Side-chain changes in a minibinder against a Sulfolobaceae heme-binding protein

The binder covers a largely hydrophobic patch of helices and loops on a heme-binding protein from Sulfolobaceae. An acidic loop and part of a strand border the patch.

Target sequence: MINIQRLGLDEAKILIEGAELKAKDLNINVSIAVVDEEGYLIAFHRMDNARIISVETSINKAFTASVSMRPTRIYSDIAQPGKPAYGIQNMFNGRFTTLKGGLPIEIDGKVVGAIGVGGALSADQDEEIAKAGLEYLKRVLGFNVNIDI

Starting binder, 63 residues: MRDLRRGGMRALFQLIIDYIEENPTSPEDREAAFRFANENKDKDEEEIRRRFAAFLRELERRR

Modelled complex:
């Protein structure tokens, strides 16, 4: 697989399936967004009864993780009052989020996109569900997906 | 295809975060940097770097 240069719809659907399986195990309804390396949406699922706010937050988490190439949890710390990145959520017309739940999708050392989850009982659970999507992609397709993030 | 090499938004993010983390910045300068990002998010990496250099020169002139 030397020529996977961009994350595709097939991979995005698998990522969402893995995240949904985890959400169901936790008995939680979430929204799940997958974006490409430019932060543009590839696929999105809102589970029935997911909170409406989770639509926008999951998309913003995916966008933020893709553009920054880092988990969104990094910004929950460095964007606090008195920290260097305070105010960073104003970047990109308000699409940048400091909430946990967005993870970069890194395959063979390249961040090809990101997954974002919103609507769980806590931001830690949102991130846990997002990570399950990464683990599922790795397991199902055998790609070298970085799950140690 | 040019879409496969679009790095403008990631480069823009990195320029801003490097600026903020490497310099003591006033709230005003930090807000100006975030505004720069909003205004240039659709430009390619080369144009962003050129515009960012001009942005930094303008900030220096205001000291």
């Amino acid at each position: 697989m030397i020529n996977i240069q961009r994350l595709g719809l097939d991979e995005a659907k698998i990522l969402i399936e893995g995240a949904e399986l985890k959400a169901k195990d936790l008995n939680i309804n979430v929204s799940i967004a997958v974006v490409d390396e430019e932060g543009y949406l590839i696929a999105f699922h809102r589970m029935d009864n997911a909170r409406i706010i989770s639509v926008e937050t999951s998309i913003n988490k995916a966008f933020t993780a893709s553009v920054s190439m880092r988990p969104t949890r990094i910004y929950s710390d460095i964007a606090q009052p008195g920290k260097p990145a305070y105010g960073i959520q104003n970047m990109f017309n308000g699409r940048f989020t400091t909430l946990k739940g967005g993870l970069p999708i890194e395959i063979d050392g390249k961040v090809v996109g990101a997954i974002g989850v919103g609507g769980a009982l806590s931001a830690d659970q949102d991130e846990e569900i997002a990570k399950a999507g990464l683990e599922y992609l790795k397991r199902v397709l055998g790609f070298n997906v970085n799950i140690d993030i | 295809m040019r879409d496969l090499r679009r790095g403008g938004m990631r480069a823009l993010f990195q320029l801003i975060i490097d600026y903020i983390e490497e310099n003591p910045t006033s709230p005003e300068d930090r807000e100006a940097a975030f505004r720069f990002a909003n205004e240039n998010k659709d430009k390619d990496e080369e144009e962003i770097r050129r515009r960012f250099a001009a942005f930094l020169r303008e900030l220096e002139r205001r000291r």

Nothing here is measured in the laboratory; all structures and outcomes are computed predictions. Each mutant is compared with the parent sequence, meaning the best design up to that point. Residues belong to the binder unless identified as the target's.

(1) I17F/K41Q changes Ile17 in helix 1, which only grazes target Ala85 and Ile88, and loop residue Lys41, which rests on target Phe92. The mutant complex is predicted to be far tighter than that of the starting binder, and the mutant becomes the parent sequence. Phe17 lies against target Ile78 and Ile88, while Gln41 keeps the old contact and hydrogen-bonds to target Asn93 and Arg95. Better hydrophobic filling, the new hydrogen bonds and removal of a positive charge near an arginine may all contribute.

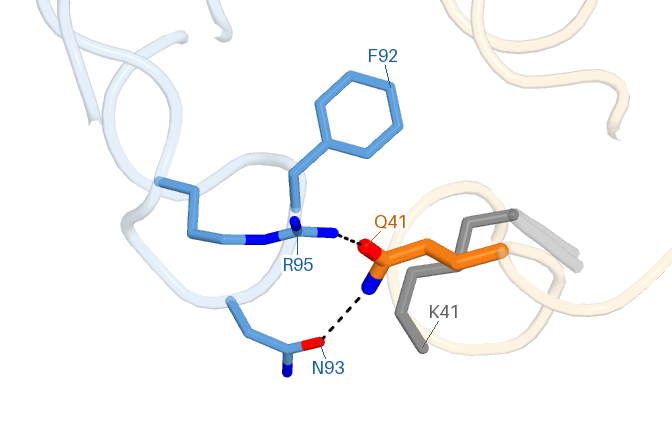
K41Q beside target Phe92, Asn93 and Arg95, with the old side chain gray, the new one orange and target residues blue. These views use one predicted model apiece and draw its polar contacts as dashes; a bond that most other predictions lack is treated as absent in the text.

(2) R10Y/F34L alters both helices. Arg10 in helix 1 hydrogen-bonds to the backbone of target Glu37, Ser66 and Val111, and Phe34 in helix 2 covers target Gly87, Ile88 and Met91. With these mutations, affinity is expected to fall sharply. The mutant cannot be placed reliably on the target. Tyrosine probably cannot reproduce arginine's spread of hydrogen bonds, although the smaller Leu34 may also matter.

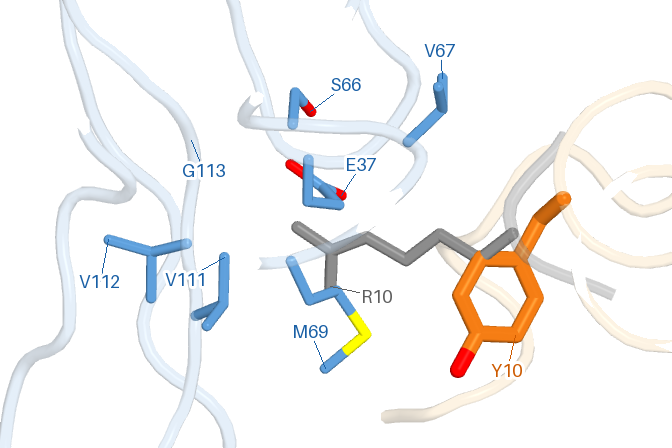
R10Y with target Glu37, Ser66, Val67, Met69 and Val111.

(3) In M9L/E21I/P24E/F34Y, Met9 of helix 1 initially contacts target Glu38, Phe63, Val67 and Phe92, and Glu21 brushes target Pro84. Loop residue Pro24 has no lasting contact, and Phe34 covers the target loop around Gly87. The mutant is predicted to bind better and is carried forward. Leu9 retains the hydrophobic contacts, Ile21 remains marginal and Glu24 stays free. Tyr34 adds hydrogen bonds to the backbone of target Ala85, Tyr86 and Ile88, making its hydroxyl a plausible source of the gain, though the mutation is not isolated.

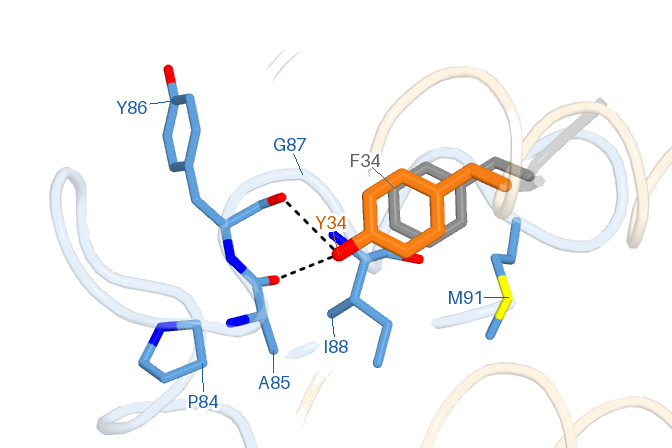
F34Y with target Ala85, Tyr86, Gly87, Ile88 and Met91.

(4) L12F/F13W/I16T/Y34M changes the middle of the interface. In helix 1, Leu12 touches target Phe92, Ile16 touches target Met91, and Phe13 sits among target Val67, Ser68, Tyr75, Met91, Phe92 and Phe96. Tyr34 bonds to the target backbone. For this mutant, predicted binding is greatly diminished, and no dependable complex emerges. Crowding by the larger rings and loss of the tyrosine hydrogen bonds are both possible causes.

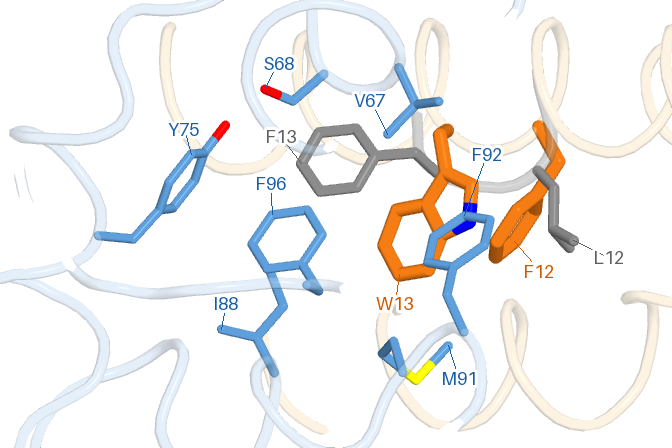
F13W and L12F with target Val67, Tyr75, Met91, Phe92 and Phe96.

(5) R5E/L9P replaces loop residue Arg5, which skims target Glu38, and Leu9, which meets target Phe63, Val67 and Phe92. After these mutations, computed affinity is lower. Glu5 makes no stable contact, Pro9 keeps the leucine's partners, and Arg10 loses a hydrogen bond to target Ser66. Proline lacks a backbone amide hydrogen and may distort the start of helix 1, while Glu5 brings negative charge toward an acidic loop.

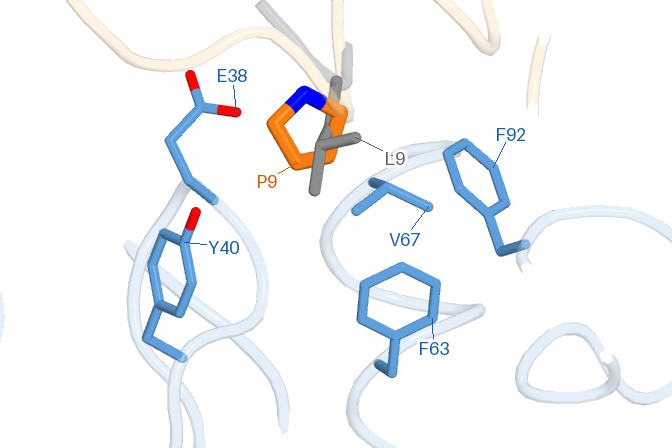
L9P with target Phe63, Val67 and Phe92.

(6) G7R/T25V changes two loop residues: Gly7, in faint contact with target Glu38, and Thr25, which has no steady partner. The modelled complex is tighter than that of the parent sequence, and both mutations are kept. Arg7 hydrogen-bonds to the backbone of target Glu38, and it both bonds to and lies against target Tyr40. Val25 remains off the interface, so Arg7 is the likelier contributor, despite its proximity to the positive target Arg95.

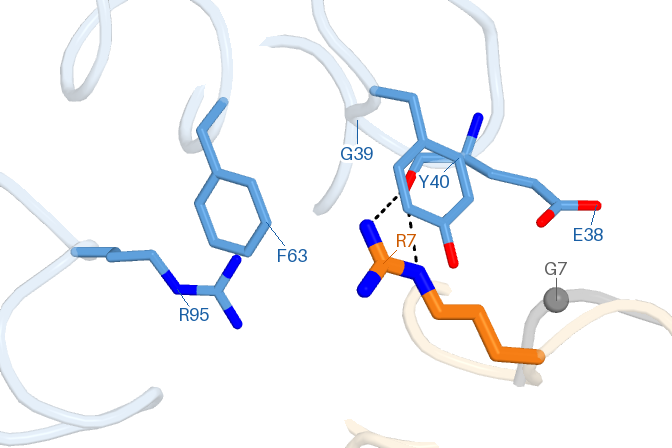
G7R with target Glu38, Tyr40 and Arg95.

(7) R10F/Q14E/R30D/Q41Y replaces four polar residues. Arg10 bonds to the backbone of target Glu37, Ser66 and Val111, Gln14 grazes target Arg70, Arg30 in helix 2 bonds to the backbone of target Tyr86, and Gln41 bonds to target Asn93 and Arg95. Affinity is expected to decrease greatly. Phe10 rests on target Ser68 and Met69, and Tyr41 on target Phe92, while the new acids make little or no contact. The hydrogen bonds at these positions disappear, and aromatic packing apparently does not compensate.

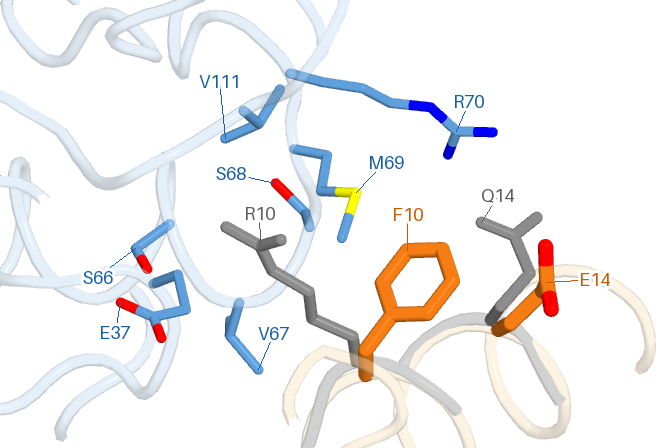
R10F and Q14E with target Glu37, Ser66, Met69, Arg70 and Val111.

(8) I21W/Q41S alters Ile21, now against target Pro84, and Gln41, which engages target Phe92, Asn93 and Arg95. The mutant is predicted to bind about as well, so the parent sequence stands. Trp21 additionally reaches target Ile78, whereas Ser41 retains only target Phe92. Added packing may offset the lost hydrogen bonds, or neither change may matter much.

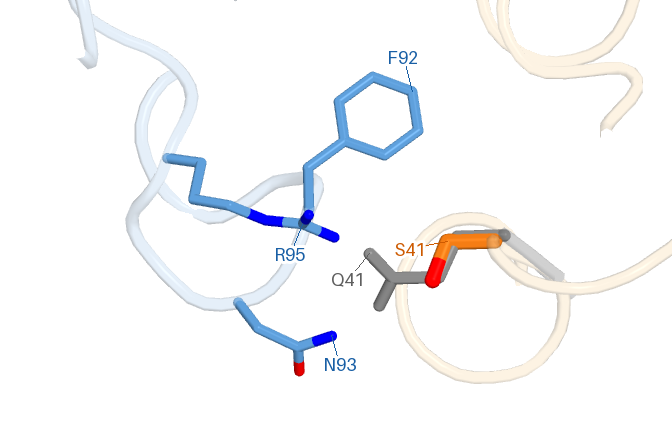
Q41S with target Phe92, Asn93 and Arg95.

(9) F13N/R30E replaces Phe13, in the pocket around target Val67 and Phe92, and Arg30, which holds target Tyr86. In this mutant, computed binding is much diminished. Asn13 no longer reaches target Tyr75, Met91 or Phe96, Glu30 only skims the target loop, and Tyr34 loses its bonds to target Ala85 and Tyr86. Burying a polar amide is probably costly, and glutamate cannot donate a hydrogen bond to a backbone carbonyl as arginine can.

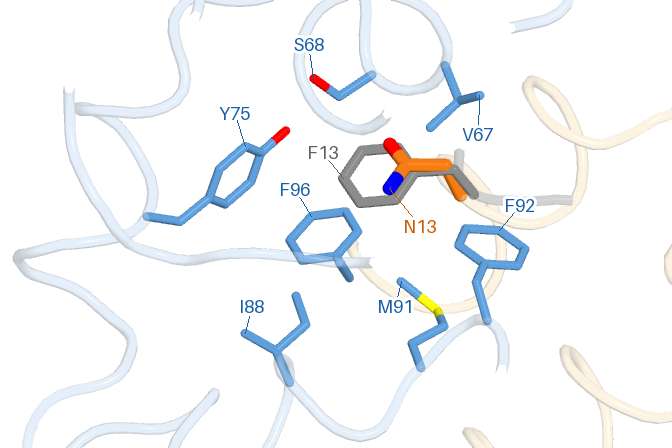
F13N with target Val67, Ser68, Tyr75, Met91, Phe92 and Phe96.

(10) R6M/F13V changes the same pocket residue along with the binder's Arg6, a loop residue that forms salt bridges with target Glu37 and Glu38 but lies near the target's own Arg6. Afterward, predicted affinity is about the same, and the parent sequence is retained. Met6 touches target Glu38, and Val13 contacts target Val67, Ser68, Phe92 and Phe96. The pocket seems to accept a smaller nonpolar residue, and relief of charge repulsion may balance the lost salt bridges.

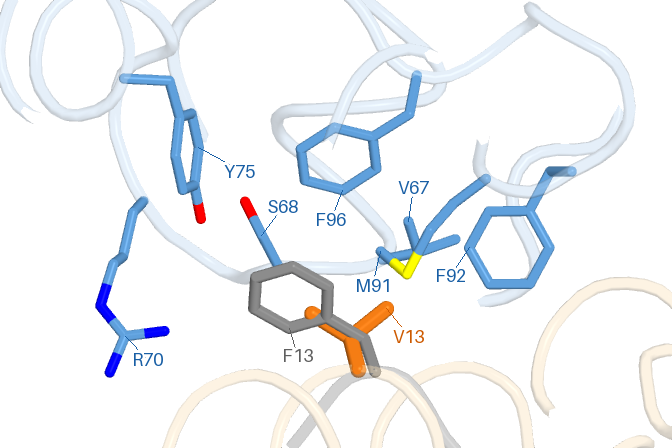
F13V with target Val67, Ser68, Phe92 and Phe96.

(11) R7Q/L9S alters Arg7, bonded to target Glu38 and Tyr40, and Leu9, seated on target Phe63, Val67 and Phe92. The complex is predicted to be looser than that of the parent sequence. Gln7 keeps only the hydrogen bond to target Tyr40, and Ser9 touches only target Val67. Serine is probably too small and polar for this aromatic surface, and the contacts lost at position 7 may add to the cost.

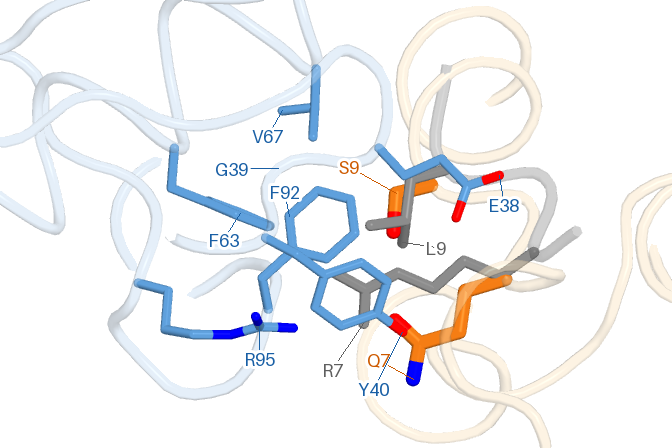
L9S and R7Q with target Glu38, Tyr40, Phe63, Val67 and Phe92.

(12) Q14V/I20W changes two helix 1 residues: Gln14, which brushes target Arg70, and Ile20, which rests on target Ala85. With this pair, affinity is expected to drop steeply. No trustworthy binding geometry results, so contacts cannot explain the loss. Tryptophan may be too bulky beside the target loop, and valine is a poorer helix former than glutamine.

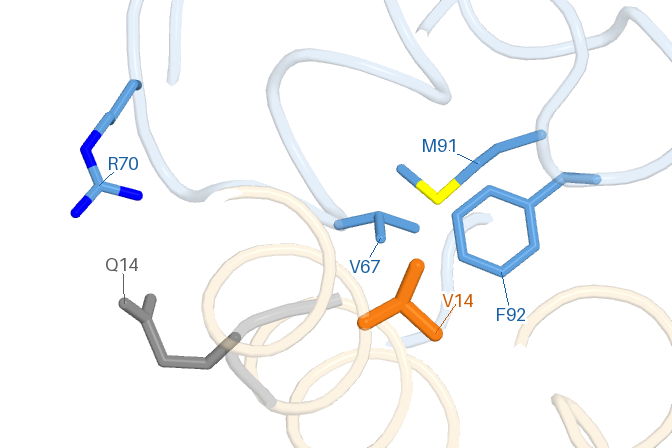
Q14V, overlaid on the pose of the parent sequence, with target Val67, Arg70, Met91 and Phe92.

(13) L12I/I20V modifies Leu12, against target Phe92, and Ile20, against target Ala85. The mutant is modelled to bind about equally well and is not carried forward. Ile12 keeps the same partner, while Val20 merely grazes target Pro84. Both positions appear to tolerate modest aliphatic changes.

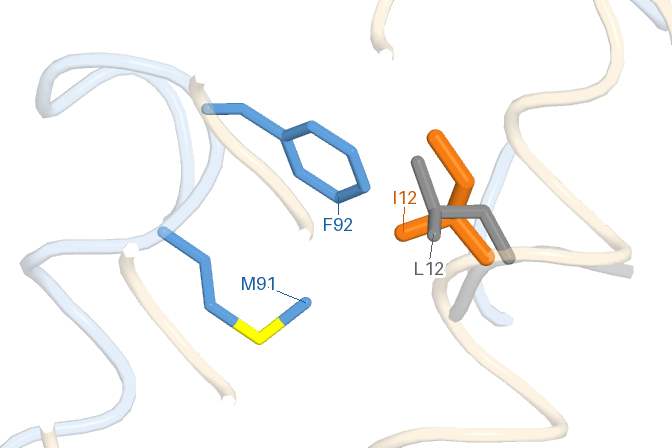
L12I with target Met91 and Phe92.

(14) L12Q/F13R/I20K/Y34F replaces Leu12 on target Phe92, Phe13 in the adjoining pocket, Ile20 on target Ala85, and Tyr34 on the target loop backbone. For this mutant, predicted binding is severely diminished, and its position on the target is uncertain. Polar and charged groups probably suit the hydrophobic face poorly, and the effect of removing the tyrosine hydroxyl cannot be separated from theirs.

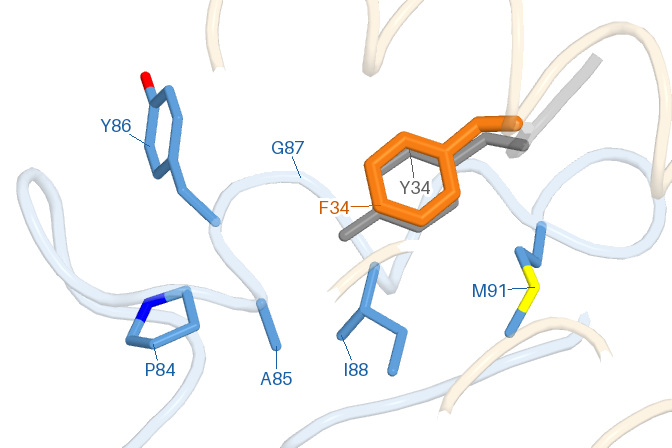
Y34F, overlaid on the pose of the parent sequence, with target Ala85, Tyr86, Gly87 and Ile88.

(15) I20Y/Y34R changes Ile20 and Tyr34, which both contact the target loop containing Ala85. After these mutations, computed affinity is far lower, with no well-defined complex. Tyr20 may crowd the loop, as proposed for tryptophan, and a flexible, charged Arg34 may be a poor substitute for a ring lying on target Ile88 and Met91.

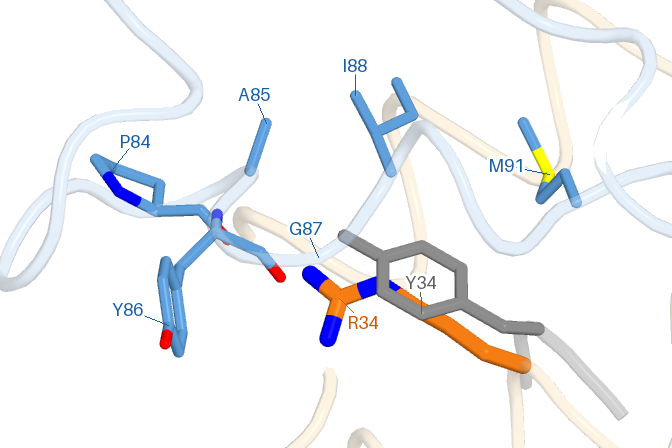
Y34R, overlaid on the pose of the parent sequence, with target Ala85, Tyr86, Ile88 and Met91.

(16) R7L/Y34L replaces Arg7, bonded to target Glu38 and Tyr40, and Tyr34, bonded to target Ala85, Tyr86 and Ile88. The modelled complex is less tight than that of the parent sequence. Leu7 bonds to target Glu38 only through its own backbone, and Leu34 touches just target Gly87 and Ile88. Leucine side chains cannot hydrogen-bond, which, together with the reduced packing, probably accounts for the decline.

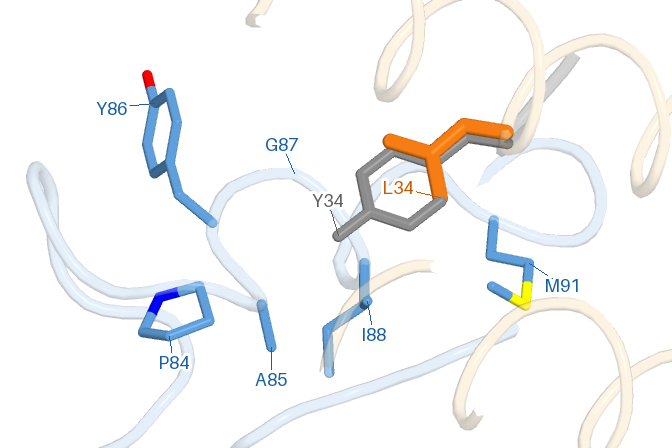
Y34L with target Ala85, Tyr86, Gly87 and Ile88.

(17) F13I/I21V/R30V/A37L changes Phe13 in the hydrophobic pocket, Ile21 on target Pro84, Arg30 on target Tyr86, and Ala37 of helix 2 on target Met91. Affinity is expected to decrease markedly, and the new contacts cannot be assigned with confidence. Since valine is tolerated at position 13 in mutant 10, crowding by Leu37 or loss of the Arg30 hydrogen bond may matter more than Ile13.

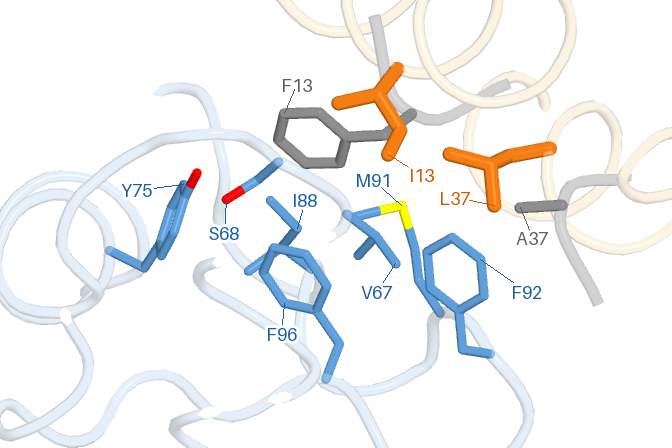
F13I and A37L, overlaid on the pose of the parent sequence, with target Val67, Tyr75, Met91, Phe92 and Phe96.

The best design overall is mutant 6, which is predicted to bind far better than the starting binder and carries G7R/M9L/I17F/E21I/P24E/T25V/F34Y/K41Q.

Final sequence: MRDLRRRGLRALFQLIFDYIIENEVSPEDREAAYRFANENQDKDEEEIRRRFAAFLRELERRR

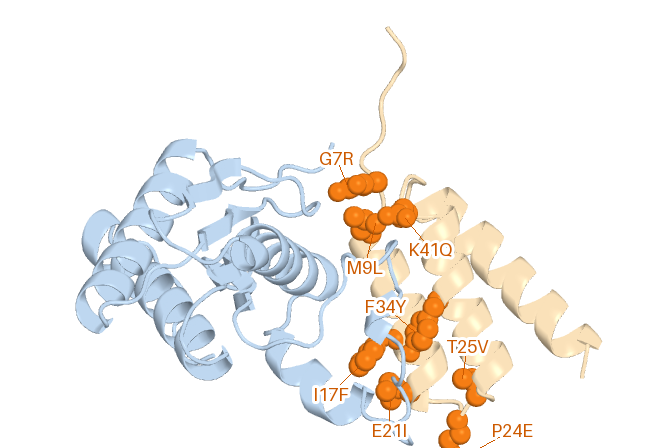
The final complex, with the target pale blue, the binder pale orange and side chains that differ from the start as orange spheres.

Against this target, the predictions favor a nonpolar face on helix 1. Leu9, Leu12, Phe13 and Ile16 cover the area around target Val67, Met91 and Phe92, and Phe17 extends the face to target Tyr75, Ile78 and Ile88. Valine appears acceptable at positions 13 and 20, isoleucine at 12 and tryptophan at 21.

Around that face, they favor side chains that hydrogen-bond to the target backbone while also packing against the surface: arginine at 7, 10 and 30, tyrosine at 34 and, although it is never varied, asparagine at 38. The hydrogen bonds of Gln41 and the salt bridges of binder Arg6 seem more replaceable.

The predictions disfavor mutants with aromatic residues at 10 or 20, polar residues at 9 or 13, proline at 9, acids at 30, or any tested replacement of Tyr34. Every mutant combines several mutations, so these preferences at single positions remain inferences.